Fitting a helical minibinder to a Pseudomonas syringae TPR domain protein

The site on this response regulator/TPR domain protein from Pseudomonas syringae posed a problem of mixed chemistry. Its helices present aromatic and aliphatic side chains interspersed with acids, amides and bases. A binder has to cover the greasy patches without stranding the polar groups beside them, since taking water from a polar group costs energy unless a new partner replaces it.

Target sequence: MMKSVASMTDDPAILEASKAAVDFNLQGVRSYKAGNLPEAQAFFRSALGLQPKNISIVLNMVQSLLHPGQNLGQAAIDECRASLTTLGKIPDSDARYERYQKLRERAFGA

Starting binder, a 63-residue minibinder: MDERYRKFYTPEEWEELSRLFRRAMNEPDPAGQRRAWREYWRAAFGINPAGYAAAMAELRREL

The predicted pose of the binder on its target:
Amino acid sequence: MMKSVASMTDDPAILEASKAAVDFNLQGVRSYKAGNLPEAQAFFRSALGLQPKNISIVLNMVQSLLHPGQNLGQAAIDECRASLTTLGKIPDSDARYERYQKLRERAFGA
Amino acid sequence: MDERYRKFYTPEEWEELSRLFRRAMNEPDPAGQRRAWREYWRAAFGINPAGYAAAMAELRREL
Repeated sequence: MMKSVASMTDDPAILEASKAAVDFNLQGVRSYKAGNLPEAQAFFRSALGLQPKNISIVLNMVQSLLHPGQNLGQAAIDECRASLTTLGKIPDSDARYERYQKLRERAFGA
Repeated sequence: MDERYRKFYTPEEWEELSRLFRRAMNEPDPAGQRRAWREYWRAAFGINPAGYAAAMAELRREL
């Protein structure tokens, strides 16, 4: 039997994963604001493991990886690019579109 | 771990959550780390759902 989108959102495991992703993203933002970049990135990676195409989480992850206060290596740049590639293009009507463009330019620039 | 959550747990529960948190932070395998964070989340939410929800609501208001 094929499940509908509404049926998929009623699945307890999917609902749990969605709550966990939201909570991890919030805790990542808190850690980022407190200056704990390794902790923030761990939270964002966990959130992305659950919702890899969530625009806000991808942008938060990329912002944390590109933070000027840490030594930026090729591994961090590669992770930014991989996350942005997985997300794909977003609509130019999205409120986060300008943030997306700026972070994408930084990750793929040079 | 965020100390604002401490008040919602017994000392024993808090120590277990702290162990799970440290394990997840230190897990080198990406798939293993995602599982470790999932276990941490299940414990934190599962032990005190109302307290955990209150802590998350407080965090949302700050951010």

Every structure and binding change here came from a computational model, and none was observed experimentally. Each candidate carried one or two binder mutations and was compared with the parent sequence, meaning the best design up to that point.

At the outset, the binder's helix 3 laid W37 and W41 around target F24, helix 2 lay against target E39, and helix 4 ran along target D23, L26 and Q27. In helix 1, binder D2 formed a salt bridge with target R30.

The first candidate, F45->H, was predicted to be beneficial. This helix 3 position only grazed target K19 with either side chain, though binder Y5 gained a hydrogen bond to target Q27 elsewhere. A more polar ring may suit the interface's edge, but the local contacts did not explain the gain. H45 entered the parent sequence.

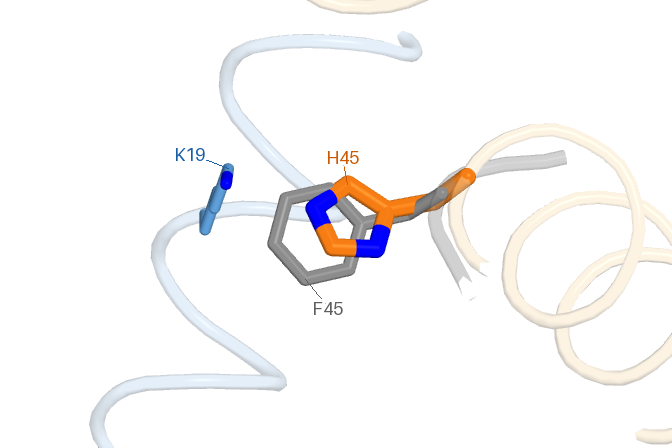
F45->H beside target K19, with the old side chain in gray, the new one in orange and target residues in blue. These views use one predicted model apiece and draw its polar contacts as dashes; only those that persist from model to model count as bonds in the text.

Y40->F/M56->D was predicted to be strongly deleterious, and the model could not place this binder reliably. Y40, in helix 3, had lightly touched target Q27, while M56, in helix 4, had rested on target D23 and Q27. An aspartate so near D23 could be repelled, although the lost tyrosine hydroxyl might also have mattered. Neither mutation was kept.

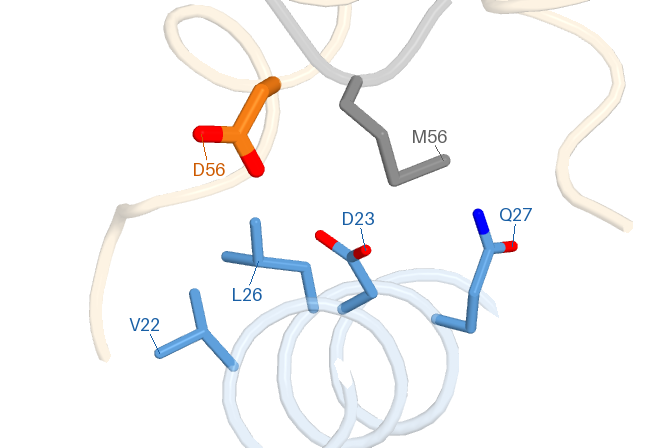
M56->D near target V22, D23, L26 and Q27.

For R4->S/M25->Y, the prediction was deleterious, with no dependable binding geometry. Removing R4 from helix 1 should have relieved a like-charge approach to target R30. In helix 2, however, flexible M25 had fitted against target E39 and A42, where a rigid ring may have been hard to accommodate. The two effects were not separated, and the pair was dropped.

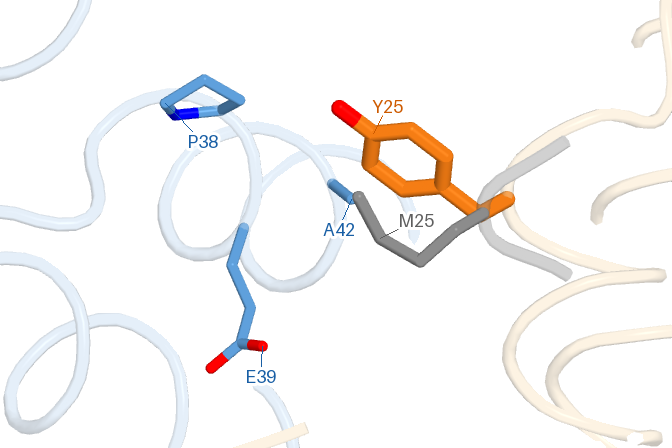
M25->Y near target P38, E39 and A42.

W41->F/L59->R came out as strongly deleterious in the prediction and left the binder's placement uncertain. W41 had covered target E16, K19, A20, D23 and F24 and hydrogen-bonded to D23, a bond phenylalanine cannot make. L59, in helix 4, had leaned on target Q27 and R30, so arginine there risked repulsion from R30. Either could have contributed, and the parent sequence stood.

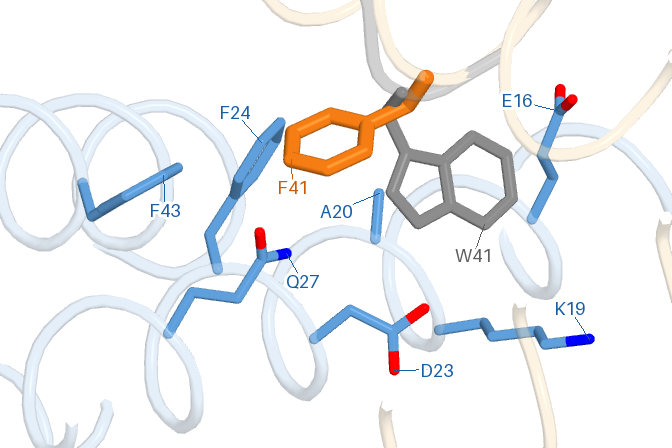
W41->F, laid onto the earlier design's pose, with target E16, K19, A20, D23, F24, Q27 and F43.

The single mutation R60->W was predicted to be deleterious. Binder R60, in helix 4, had lain against target L26, and the mutant had no trustworthy pose to inspect. Tryptophan might seem a natural partner for leucine, but it perhaps lacked the flexibility that let arginine touch the target while keeping its charge in water. R60 stayed.

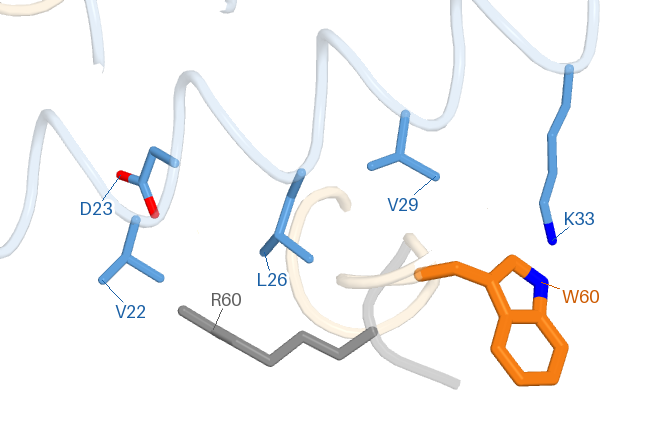
R60->W, laid onto the earlier design's pose, with target V22, D23, L26, V29 and K33.

F21->R/W37->F was predicted to be strongly beneficial. In helix 2, F21 had pressed against target E39 and F43; arginine preserved the F43 contact and formed a salt bridge with E39. F37 kept the tryptophan's contacts with target F24, A42, F43 and S46 but gave up the hydrogen bond to S46. Binder Y5 also lost its bond to target Q27. A smaller ring may have seated better on this largely nonpolar patch, though the gain belonged to the pair. Both were carried forward.

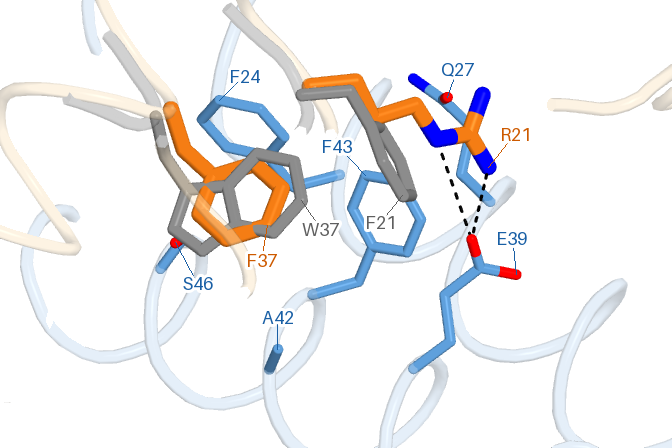
W37->F and F21->R among target F24, Q27, E39, A42, F43 and S46.

R21->M was predicted to be neutral. Methionine still touched target F43 but could not form the salt bridge with target E39. That bridge therefore seemed dispensable, perhaps because exposed ion pairs compete with water. This hinted that W37->F had mattered in the preceding gain, without proving it. The parent sequence retained R21.

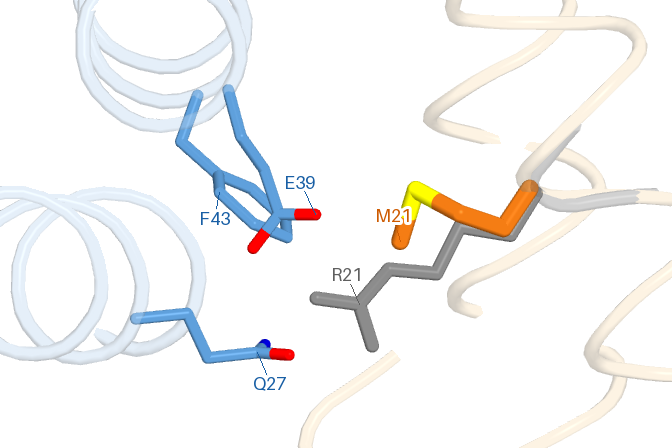
R21->M near target Q27, E39 and F43.

The model predicted W41->S/L59->I to be strongly beneficial. Serine surrendered the tryptophan's broad packing yet still hydrogen-bonded to target D23. I59 kept contact with target L26 and R30 and exchanged Q27 for V29. Elsewhere, binder Y5 regained its bond to target Q27 and binder M25 reached target P38, while binder L63 lost target R30 and K33. One reading is that position 41 needed a hydrogen-bond donor more than bulk, which would also fit the earlier phenylalanine result, but neither mutation was tested alone. Both joined the parent sequence.

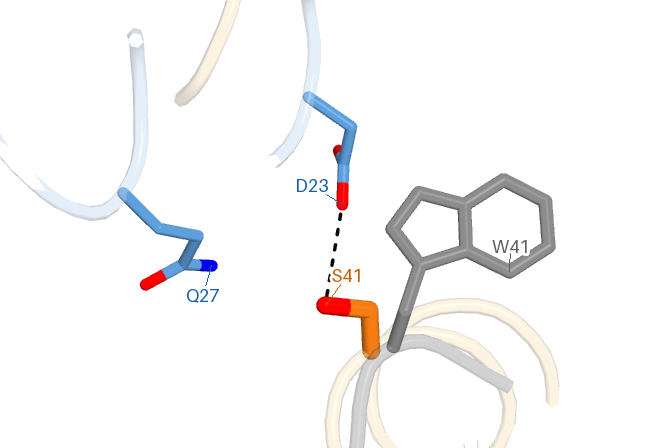
W41->S with target D23 and Q27, the old binder laid onto the new pose.

Q33->L/M56->V was predicted to be strongly deleterious and yielded no credible docked arrangement. Binder Q33, in helix 3, had only skimmed target A42 and S46, while M56 now rested on target L26. Valine is shorter than methionine and less favorable in a helix, so it may have weakened that contact, though L33 could share the blame. Both were discarded.

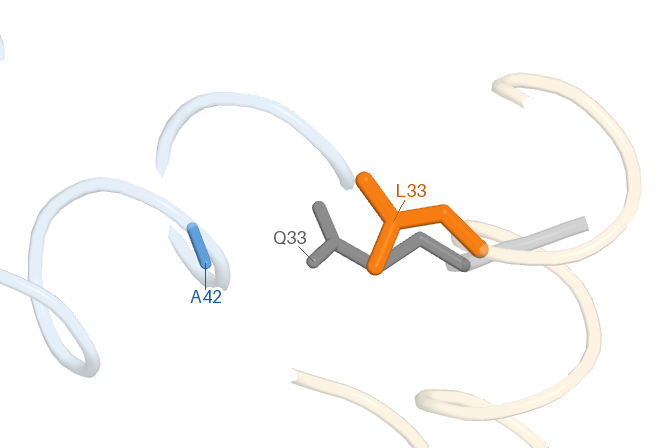
Q33->L, laid onto the earlier design's pose, beside target A42.

With R21->H/R38->N, the predicted effect was strongly deleterious, and the binder shifted on the target. H21 replaced the salt bridge to target E39 with a hydrogen bond. R38, in helix 3, had paired with target E16 and lain across A20 and F24, whereas the shorter asparagine bonded to target S46 instead. Since position 21 had tolerated methionine, losing R38 was the likelier cause, though unproven. The arginines remained.

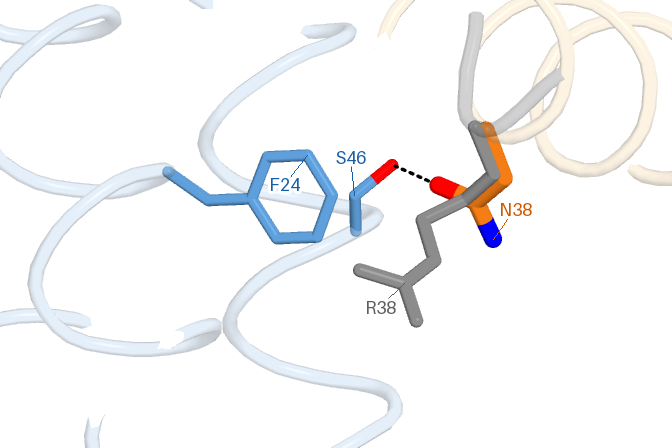
R38->N with target F24 and S46, the old binder laid onto the new pose.

E62->D/L63->A gave a strongly deleterious prediction. Shortening E62, in helix 4, reduced its salt bridge with target K33 to a glancing touch. In the terminal loop, A63 lost the leucine's packing on target V29 and made a backbone hydrogen bond to target K33. This end of the binder apparently needed longer side chains at one or both positions, and the candidate was set aside.

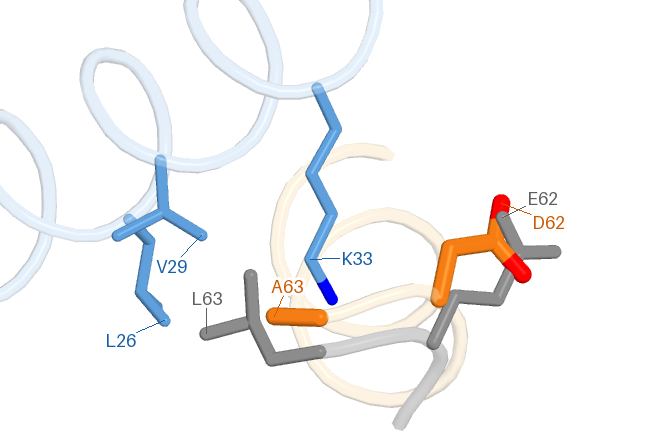
L63->A and E62->D with target L26, V29 and K33, the old binder laid onto the new pose.

Y9->F/L63->W was predicted to be beneficial. Loop position 9 had no persistent target contact before or after. Where leucine had touched only target V29, W63 spread across target V29, Y32, K33, N60 and Q63 and hydrogen-bonded to N60. An indole, with its broad face and NH donor, suits such a mixed surface. It was the plausible source of the gain, although an indirect effect of F9 could not be excluded. The parent sequence took both.

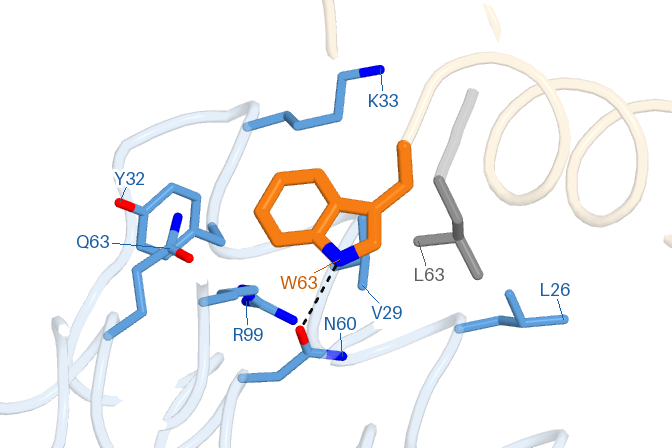
L63->W among target L26, V29, Y32, K33, N60, Q63 and R99.

A strongly deleterious outcome was predicted for R34->H/F37->L. In helix 3, H34 kept the arginine's contacts with target F24, S46 and L50 and added a hydrogen bond to S46. L37 touched target F24, A42 and F43, just as phenylalanine had. These contacts did not explain so large a loss, though leucine may have fitted the target's aromatic rings less closely. The pair was rejected.

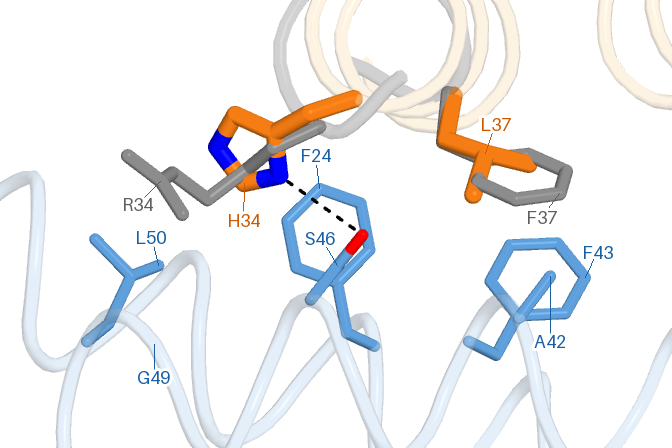
F37->L and R34->H among target F24, A42, F43, S46, G49 and L50.

M1->L was predicted to be strongly deleterious. The binder's N-terminal methionine had lain on target K33, while leucine touched target Q27 instead. Binder Y5 lost its hydrogen bond to Q27, and binder R4 came near the like charge of target R30. The conservative swap seemed to have disturbed the seating of helix 1, so M1 was retained.

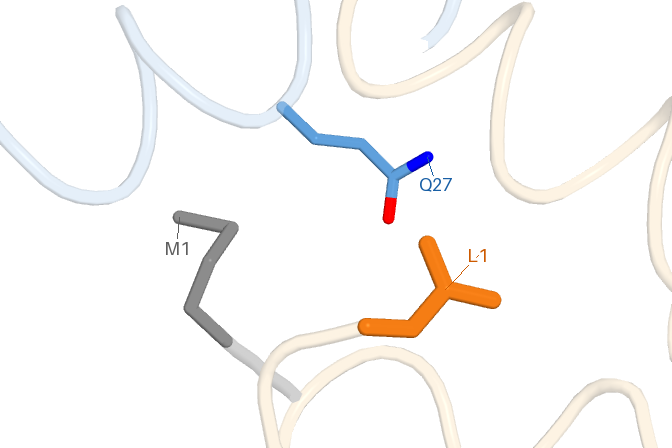
M1->L with target Q27, the old binder laid onto the new pose.

For Q33->V/Y40->T, the model predicted a strongly deleterious effect and could not settle on a complex. Binder Q33 had been marginal to the interface, but Y40 by now hydrogen-bonded to target Q27 and packed against Q27 and F43. Threonine has a hydroxyl without tyrosine's reach, and both new residues are β-branched, which may have destabilized helix 3. Neither was adopted.

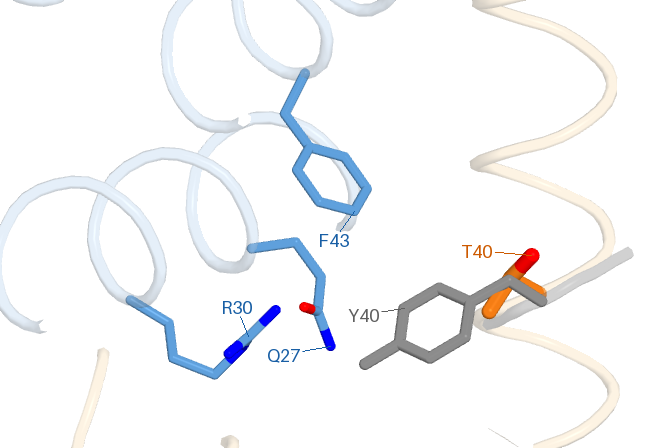
Y40->T, laid onto the earlier design's pose, with target Q27, R30 and F43.

R34->Q/R38->V was predicted to be strongly deleterious, leaving the binding mode unresolved. Between them, these arginines had covered target A20, F24, S46 and L50, and R38 had paired with target E16. Arginine offers a long nonpolar stem as well as a charge, and the shorter replacements probably could not span this surface. The parent sequence was unchanged.

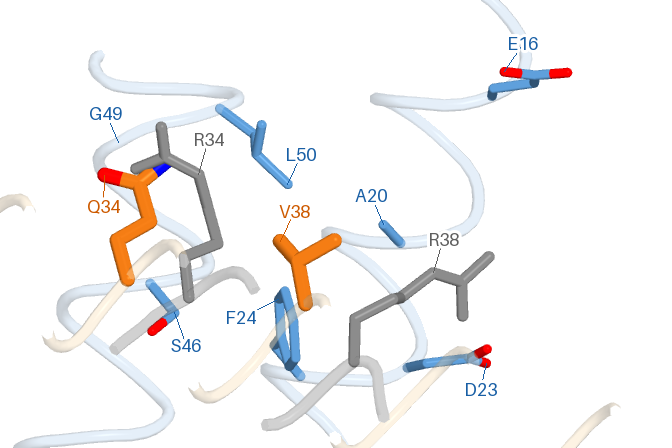
R34->Q and R38->V among target E16, A20, D23, F24, S46, G49 and L50.

On its own, Y40->R was predicted to be strongly deleterious, and no reliable pose emerged. Arginine can donate hydrogen bonds, but it removed the ring that had met target Q27 and F43 and introduced a positive charge near target R30. Along with the paired phenylalanine and threonine results, this suggested that ring and hydroxyl were both useful. Y40 stayed.

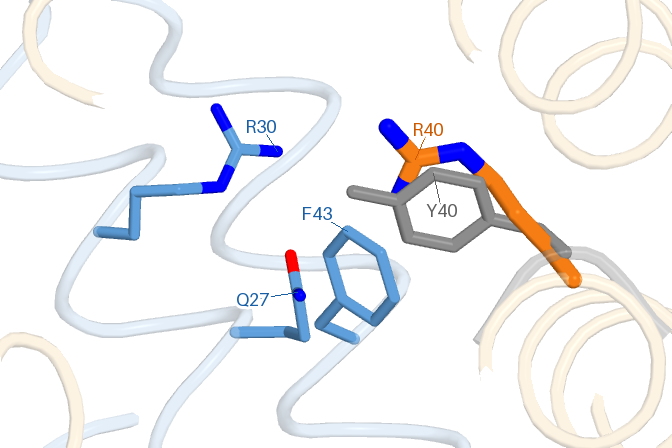
Y40->R, laid onto the earlier design's pose, with target Q27, R30 and F43.

The prediction for F37->L/W63->F was strongly deleterious. L37 still met target F24, A42 and F43 and also touched S46. F63 lay on target V29, R30 and K33, losing Y32, Q63 and the hydrogen bond to N60. The smaller footprint offered a ready explanation, but L37 had already appeared in another poor candidate, so the cost could not be assigned. Both were dropped.

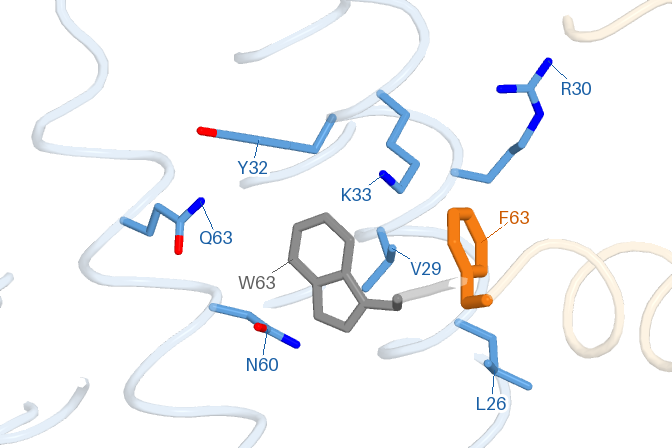
W63->F among target L26, V29, R30, Y32, K33, N60 and Q63.

M56->Q was predicted to be deleterious. Glutamine preserved the contact with target L26 and added a hydrogen bond to target D23, while binder Y5 lost its bond to target Q27. The new bond perhaps failed to repay the cost of putting an amide against leucine. A long nonpolar side chain seemed preferable, consistent with the aspartate and valine candidates, and M56 was kept.

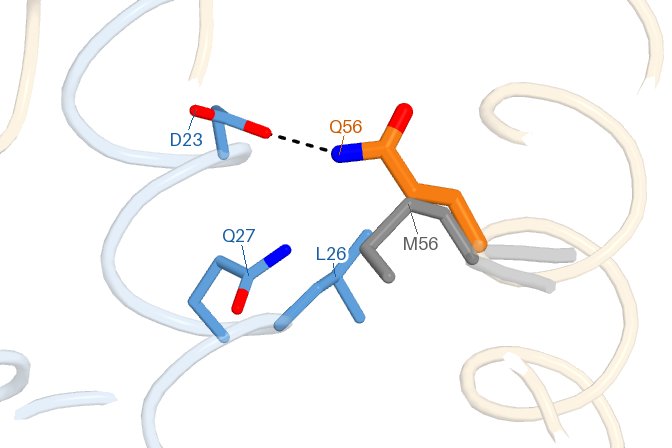
M56->Q near target D23, L26 and Q27.

The best design overall was the parent sequence established by Y9->F/L63->W. It carried Y9->F/F21->R/W37->F/W41->S/F45->H/L59->I/L63->W, had a confidently modelled interface, and was predicted to bind far better than the starting binder.

Final sequence: MDERYRKFFTPEEWEELSRLRRRAMNEPDPAGQRRAFREYSRAAHGINPAGYAAAMAEIRREW

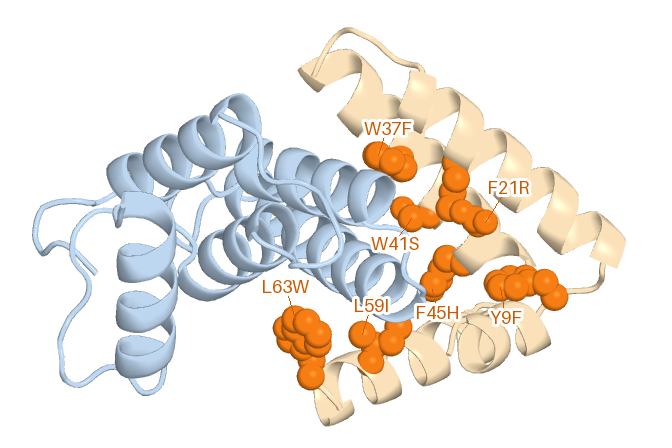
The final complex, with the target in pale blue, the binder in pale orange and side chains that differ from the start as orange spheres.

For this target, the predictions favored a compact aromatic at binder position 37 against target F24, A42 and F43, flanked by long arginines at 34 and 38, the latter reaching target E16. They favored a small hydrogen-bond donor at 41 for target D23 and tyrosine at 40 for target Q27 and F43. Along target L26 and V29, they favored nonpolar M56 and I59, followed by E62 pairing with target K33 and tryptophan at 63 reaching target Y32 and N60. Binder D2, Y5, M25 and Y52 supplied further contacts, position 21 accepted arginine or methionine, and histidine was preferred to phenylalanine at 45. Many of these preferences came from paired mutations and so remained inferences.

The predictions argued most directly against leucine at binder position 1, arginine at 40, glutamine at 56 and tryptophan at 60. More tentatively, they disfavored leucine at 37, shorter side chains at 34, 38, 62 and 63, and new charges placed beside like charges on target D23 or R30.